# Side-chain swaps in a minibinder against a Caldilineaceae flavoprotein domain-containing protein

Target sequence: MDDANAIFLFVTGAGSCVQVPELIRALLGHEYTVYSVLTPNVAQVTPPAPLMAIPGNHWIHAYRQEPLDRYPFGRLLVAPCTFNTFNKIALGLADNLVTAMIADGLGAGCPVMIAPSMNRGLWAHPQTKTSLARLESWGCHIVPPQVTEQQVTMAPIETIVNRVVARESTTGTKQRT

Starting binder sequence: MSEYERSLRRVRRQFGKEPATLAELEDHLEPYVELAEEGERTNDDRGQDAIPGSDENARAAQAEYREAKAVLDELKRRR

Predicted structure:
């Protein structure tokens, strides 16, 4: 099976989850196959059922579900990515389905893109800087958040999607010119 | 129609876009309820990023969980 158009969307519990239906629909509009994986905290910040009901979105809730037998299993997008999940990924923790799949994906060479969504204090936290440097050293692409006087929020959906599409052409073999 | 039956109808429409049976609905609801209960125990996102609509979404999430849990519990009890 060809997984070149697979996106694994890892959703974590930030207030910007209100924008995730738009993100999913935009990815589907670019003809990606979308597999959604949620951290437990998502259920505290947004109703999960409307997300999972979007036609073409495939909810992954256990390792027994495909595609864990297909490596590399696709592009990984973490959006929104909370402070907690951002740091867990950078520390190599695998303590829930999201962090475990990301850890597996990094080990398998899957492309990883992360859109942070955390408040100004957490974005300025010293650990955020350390984690950012670590993730970039592994080749993860960080989509910078929007910073206003009031808050730090996830990058605009259009920006995230454009970055996903742009990176599609650079993940293949370097055989070409 | 009982309160349970009204809740079951709502939950079936919302969670069960493809379930054909009550057993299939239960199988879909159980991982969702487990996810939500784990999130309640580990909820560490409070006050992290508030944007328009986020408070309303959080309240809607609590309502969805309560109803899904009630239906799941009753499905298990009647089984």
């Amino acid at each position: 099976m060809d997984d070149a158009n697979a996106i694994f969307l890892f959703v974590t519990g930030a207030g910007s989850c209100v924008q995730v239906p738009e993100l999913i629909r935009a990815l589907l509009g670019h003809e990606y196959t979308v597999y959604s994986v949620l951290t437990p905290n998502v259920a505290q910040v947004t109703p999960p059922a409307p997300l999972m009901a979007i036609p073409g979105n495939h909810w992954i809730h256990a390792y027994r579900q495909e595609p864990l037998d297909r490596y590399p299993f696709g592009r990984l997008l973490v959006a929104p990515c909370t402070f907690n999940t951002f740091n867990k990924i950078a520390l190599g923790l695998a303590d829930n389905l999201v962090t475990a799949m990301i850890a597996d994906g990094l080990g398998a060479g899957c492309p990883v893109m992360i859109a942070p969504s955390m408040n100004r204090g957490l974005w300025a936290h010293p650990q955020t800087k350390t984690s950012l440097a670590r993730l970039e050293s592994w080749g993860c692409h960080i989509v910078p958040p929007q910073v206003t006087e009031q808050q730090v929020t996830m990058a605009p959906i259009e920006t995230i999607v454009n970055r996903v599409v742009a990176r599609e052409s650079t993940t293949g073999t370097k055989q070409r010119t | 129609m009982s309160e349970y039956e009204r809740s079951l109808r709502r939950v079936r429409r919302q969670f069960g876009k493809e379930p054909a049976t009550l057993a299939e609905l239960e199988d879909h609801l159980e991982p969702y309820v487990e996810l939500a209960e784990e999130g309640e125990r580990t909820n560490d996102d409070r006050g992290q990023d508030a944007i328009p609509g986020s408070d309303e979404n959080a309240r809607a999430a609590q309502a969805e969980y309560r109803e899904a849990k009630a239906v799941l519990d009753e499905l298990k009890r009647r089984r």

The target was a flavoprotein domain-containing protein from a Caldilineaceae bacterium. Its site included a largely nonpolar stretch from Leu38 to Ala53, the neighboring Trp59 and His61, and a more polar region around Gly15, Thr82 and Ser117. The 79-residue binder met it with three helices and the loop between helices 2 and 3.

All structures and changes in binding reported here were predicted, not measured. In each round, a script made one swap in the current lead, the best design up to that point.

## Helix 2 and the following loop

Round 1 made L35A in binder helix 2, where leucine had rested against target Leu38 and Pro40. Relative to the starting design, the swap was predicted to strongly disfavor complex formation, and it was dropped. Alanine only grazed Pro40, which suggested that a methyl group was too short to cover this nonpolar patch.

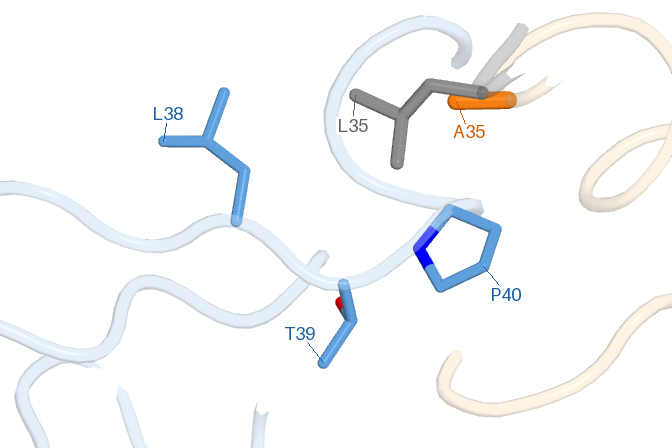
L35A beside target Leu38, Thr39 and Pro40, with the old side chain in gray, the new one in orange and target residues in blue. Here and below, any dashes link polar atoms that lie close in one sampled model; the text counts only contacts that most of the models share.

Round 2 made D49Q in the binder loop. The aspartate had contacted target Ala14 and Met118 and hydrogen-bonded to Ser117 and the backbone of Gly15 and Ser16. Judged against the current lead, the swap conferred essentially no change in predicted binding and was not kept. Glutamine still engaged target Gly15, Ser117 and Met118 and also reached Val152 and Thr153, while binder Gln48 lost a hydrogen bond to target Asn119. Gains and losses may have canceled.

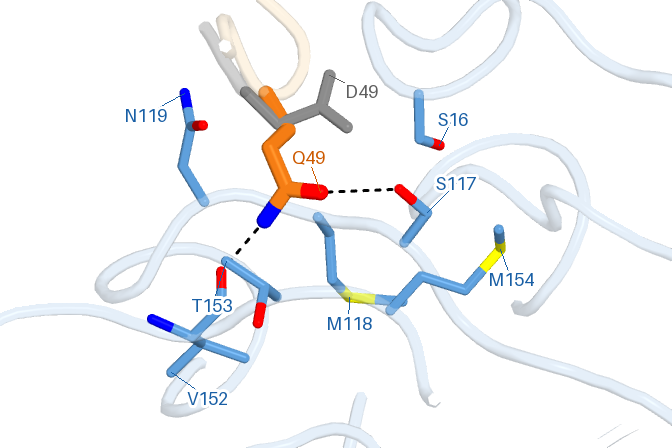
D49Q among target Ser117, Met118, Val152 and Thr153.

Round 3 made L35Q, again replacing the leucine that lay against target Leu38 and Pro40. As far as modelled binding went, the swap was detrimental, and leucine stayed. Glutamine hydrogen-bonded to the backbone of target Leu38, but this and new contacts elsewhere apparently did not make up for the lost nonpolar packing.

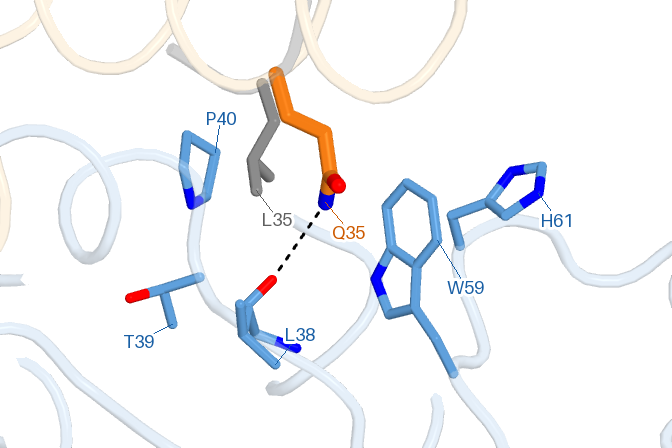
L35Q near target Leu38, Pro40, Trp59 and His61.

Round 4 made I51T in the loop, where isoleucine had leaned on target Gly15, Ser16 and Val18. What the swap did to predicted binding was strengthen it, and this design became the current lead. Threonine stayed against Gly15 and hydrogen-bonded to the backbone of Ser16, so a small polar side chain may have better suited this exposed stretch of target backbone. Elsewhere, binder Phe15 met target Met52, and the backbone of binder Gly39 and Thr42 bonded to target Asn41.

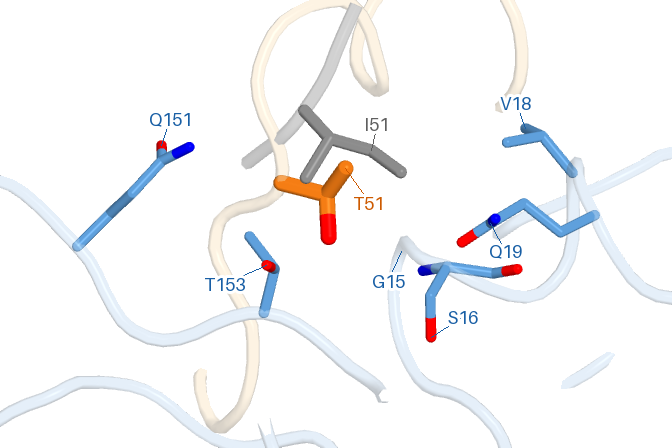
I51T beside target Gly15, Ser16 and Val18.

## The Trp59 and Thr82 regions of the target

Round 5 made P31N in helix 2, where proline had sat against target Trp59 and His61. The swap was notable for impairing computed binding, and it was discarded. Asparagine hydrogen-bonded to His61 but left Trp59, and backbone bonds from the binder to target Asn41 and Asn84 disappeared. Either the local or the distant losses could have been responsible.

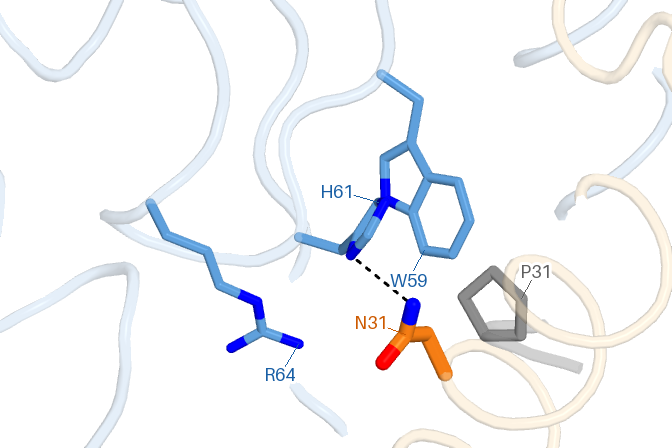
P31N with target Trp59, His61 and Arg64.

Round 6 made D45N in the loop. The aspartate had nestled among target Thr12, Gly13, Asn41 and Thr82, with hydrogen-bond partners that included Thr39, Thr82 and the Gly13 backbone. With D45N in place, the binder was predicted to underperform the current lead, so aspartate remained. Asparagine made only faint contact with target Asn41 and Asn84. Because the two side chains are similar in size, this donor-rich pocket probably preferred a carboxylate, which accepts hydrogen bonds on both oxygens.

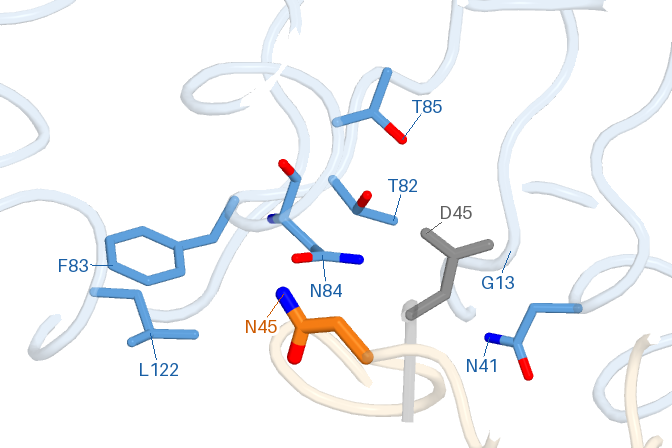
D45N among target Gly13, Asn41, Thr82 and Asn84.

Round 7 made H28F in helix 2, where histidine had only brushed target Trp59. Relative to the current lead, the swap seemed to favor complex formation in the prediction, and it was carried forward. Phenylalanine touched Trp59 just as lightly, while binder Asp49 gained a backbone hydrogen bond with target Gly15. A less polar ring may have suited the surface near Trp59, although the local contacts did not show why.

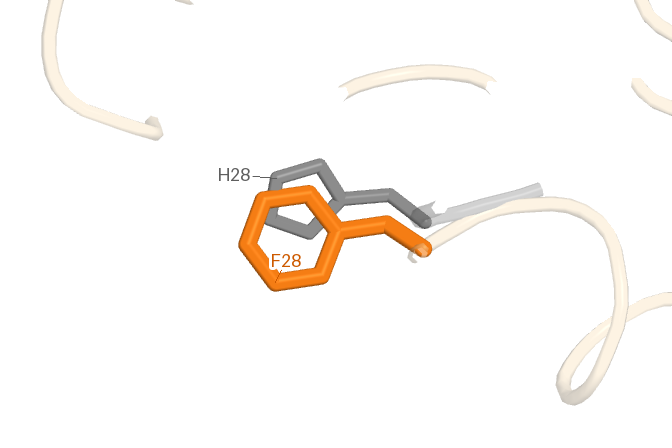
H28F, with no target residue close enough to be drawn.

## Helical contacts around the rim

Round 8 made E40A in helix 2, where glutamate had made glancing contact with target Gln44. Judged against the current lead, the swap conferred improved predicted binding and was adopted. Alanine remained marginal to Gln44. Binder Asp44 gained a hydrogen bond to target Asn84, while binder Gln48 lost one to target Thr82 and binder Asn57 loosened from target Val18. These mixed changes gave no clear explanation, though removing an unpaired charge or steadying the helix may have helped.

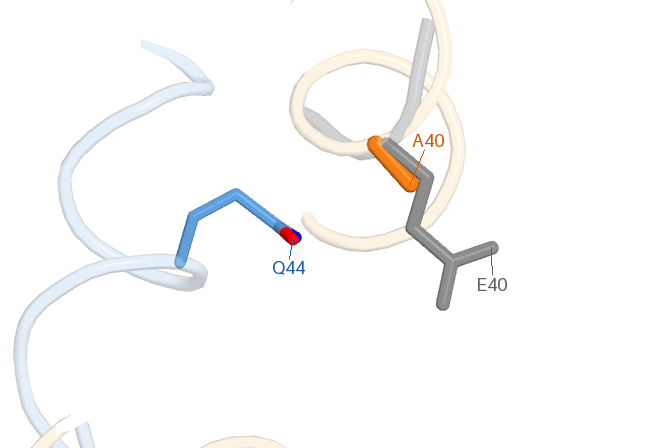
E40A beside target Gln44.

Round 9 made Q14R in helix 1, where glutamine had skimmed target Ala49 and Ala53. For computed binding, the swap was detrimental, and it was not retained. Arginine settled against Ala49, and the bond from binder Asp44 to target Asn84 was lost. Placing a charge beside a nonpolar surface possibly cost more than the closer contact returned.

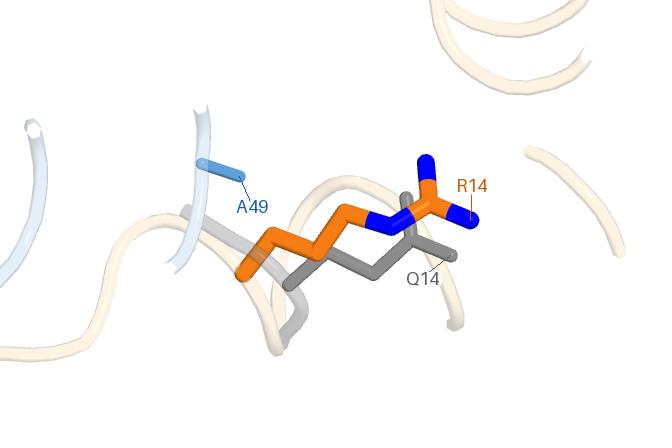
Q14R beside target Ala49.

Round 10 repeated P31N in a lead that now carried H28F and E40A, with proline still against target Trp59 and His61. This time the swap left predicted binding about as it was, and proline was kept. Asparagine contacted both rings and hydrogen-bonded to His61. The retained Trp59 contact may account for the difference from round 5, suggesting that the effect of a swap depended on its surroundings.

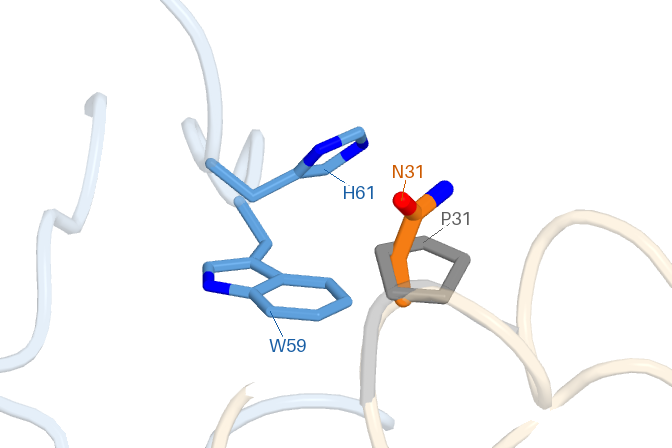
P31N with target Trp59 and His61.

Round 11 made E56R in helix 3, where glutamate had no persistent contact with the target. The swap deserved attention because it severely impaired modelled binding, and it was rejected. Arginine found no lasting partner either, but binder Tyr32 lost its packing against target Trp59. The contacts did not explain so large an effect; the charge reversal may have disturbed the binder's fold or its electrostatic fit to the target.

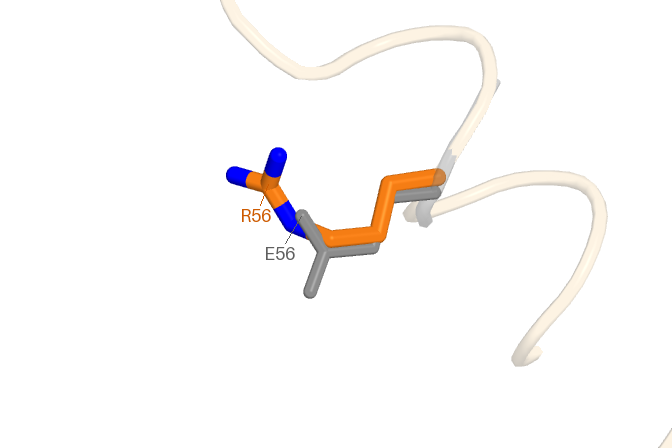
E56R, with no target residue near enough to be shown.

## The binder loop and its flanking helices

Round 12 made D49F, replacing the aspartate that touched target Ala14 and hydrogen-bonded to Ser117 and the Gly15 backbone. With D49F in place, the binder underperformed the current lead in the prediction and was set aside. Phenylalanine lay loosely near target Asn41 and Val45, and binder Gln48 and Thr51 lost contacts with target Asn119 and Gly15, respectively. Unlike glutamine, the bulky ring offered no hydrogen bonds, and it probably displaced the loop.

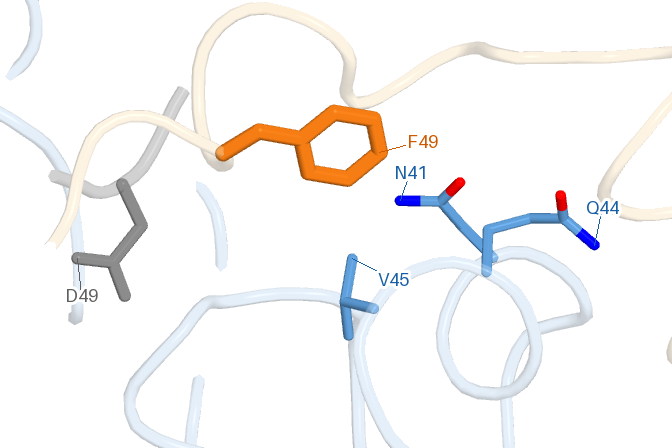
D49F near target Asn41, Gln44 and Val45, with the old binder laid onto the new pose.

Round 13 made P31H at the proline facing target Trp59 and His61. Relative to the current lead, the swap was predicted to leave complex formation largely unaffected, and the lead stood. Histidine lay against both rings, consistent with this position tolerating different side chains as long as that packing survived.

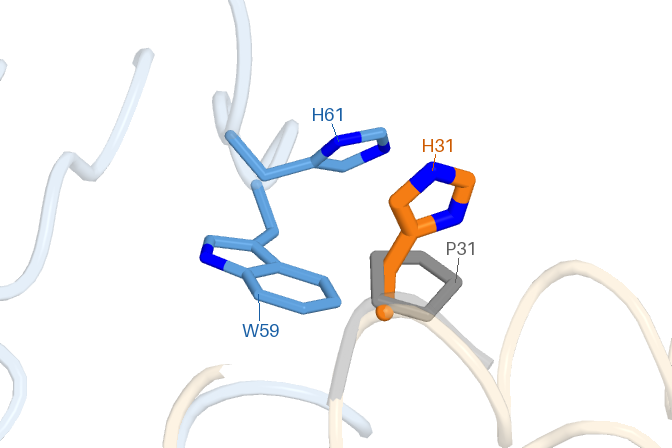
P31H with target Trp59 and His61.

Round 14 made D44E in the loop. The aspartate had formed a salt bridge with target Lys88, a hydrogen bond to Asn84 and, through its backbone, another to Asn41. Judged against the current lead, the swap conferred no appreciable change in computed binding and was not adopted. Glutamate retained only the salt bridge, which suggested that the charge pairing mattered more than the hydrogen bonds.

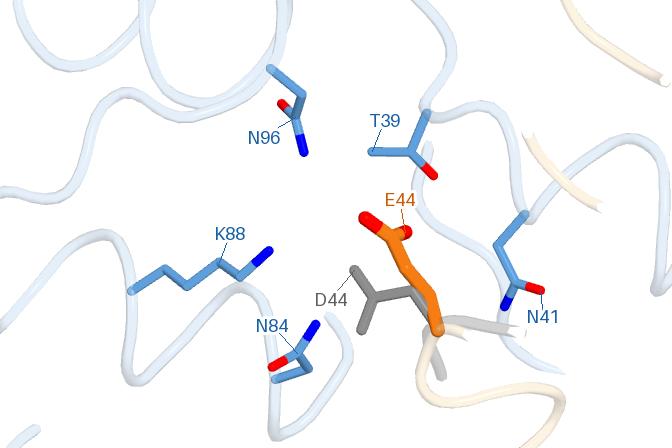
D44E among target Asn41, Asn84 and Lys88.

Round 15 made N57M in helix 3, where asparagine had lightly touched target Val18, Val45, Thr46 and Pro47. As far as predicted binding went, the swap was detrimental, and asparagine stayed. Methionine pressed against Val18 but no longer reached the others, perhaps because its long, flexible chain fitted this space poorly.

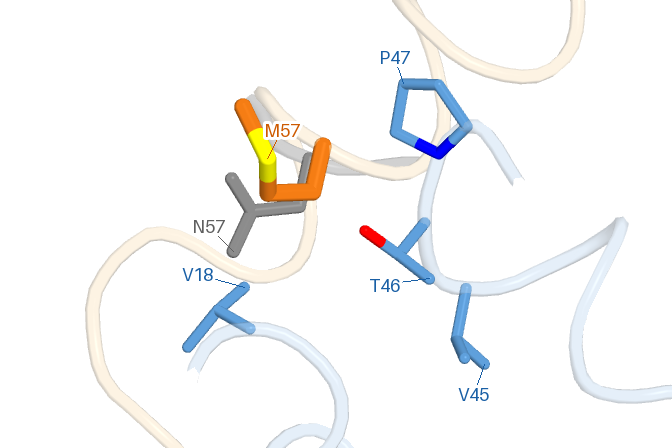
N57M near target Val18, Val45, Thr46 and Pro47.

## The complete interface

The best design emerged from round 8 and combined I51T, H28F and E40A. It was predicted to bind far better than the starting design, and its interface was modelled with confidence. In that model, binder Phe28 rested against target Met52 and Trp59, a closer fit than round 7 had shown.

Final binder sequence: MSEYERSLRRVRRQFGKEPATLAELEDFLEPYVELAEEGARTNDDRGQDATPGSDENARAAQAEYREAKAVLDELKRRR

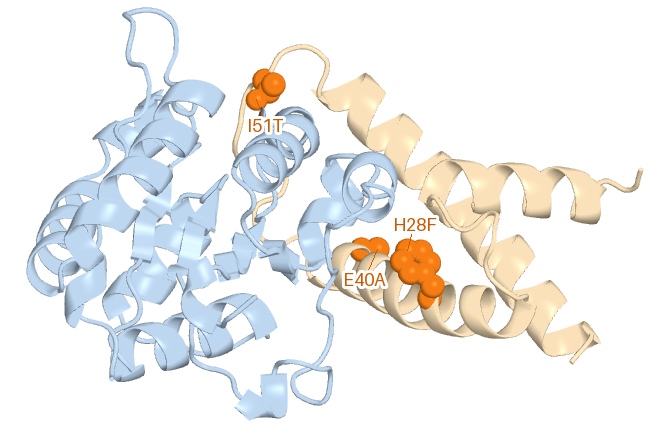
The final complex, with the target in pale blue, the binder in pale orange and the side chains that differ from the start as orange spheres.

The predictions favored nonpolar side chains where binder helix 2 covered target Leu38, Pro40, Met52 and Trp59: leucine at position 35, phenylalanine at 28, and a residue at 31 that stayed against both target Trp59 and His61. Binder Phe15, Tyr32, Ala61 and Glu64 extended this coverage between target Thr46 and Met52 but were never varied.

In the binder loop, the predictions favored polar chemistry: aspartate at 45 beside target Thr82, a hydrogen-bonding aspartate or glutamine at 49 beside target Gly15 and Ser117, and threonine over isoleucine at 51. Either acidic residue served at 44, opposite target Lys88. At the rim, alanine was preferred to glutamate at binder position 40.

The predictions argued against a shorter or polar replacement for binder Leu35, a neutral amide at 45, an aromatic ring at 49, methionine at 57, and arginine at 14 or, especially, 56.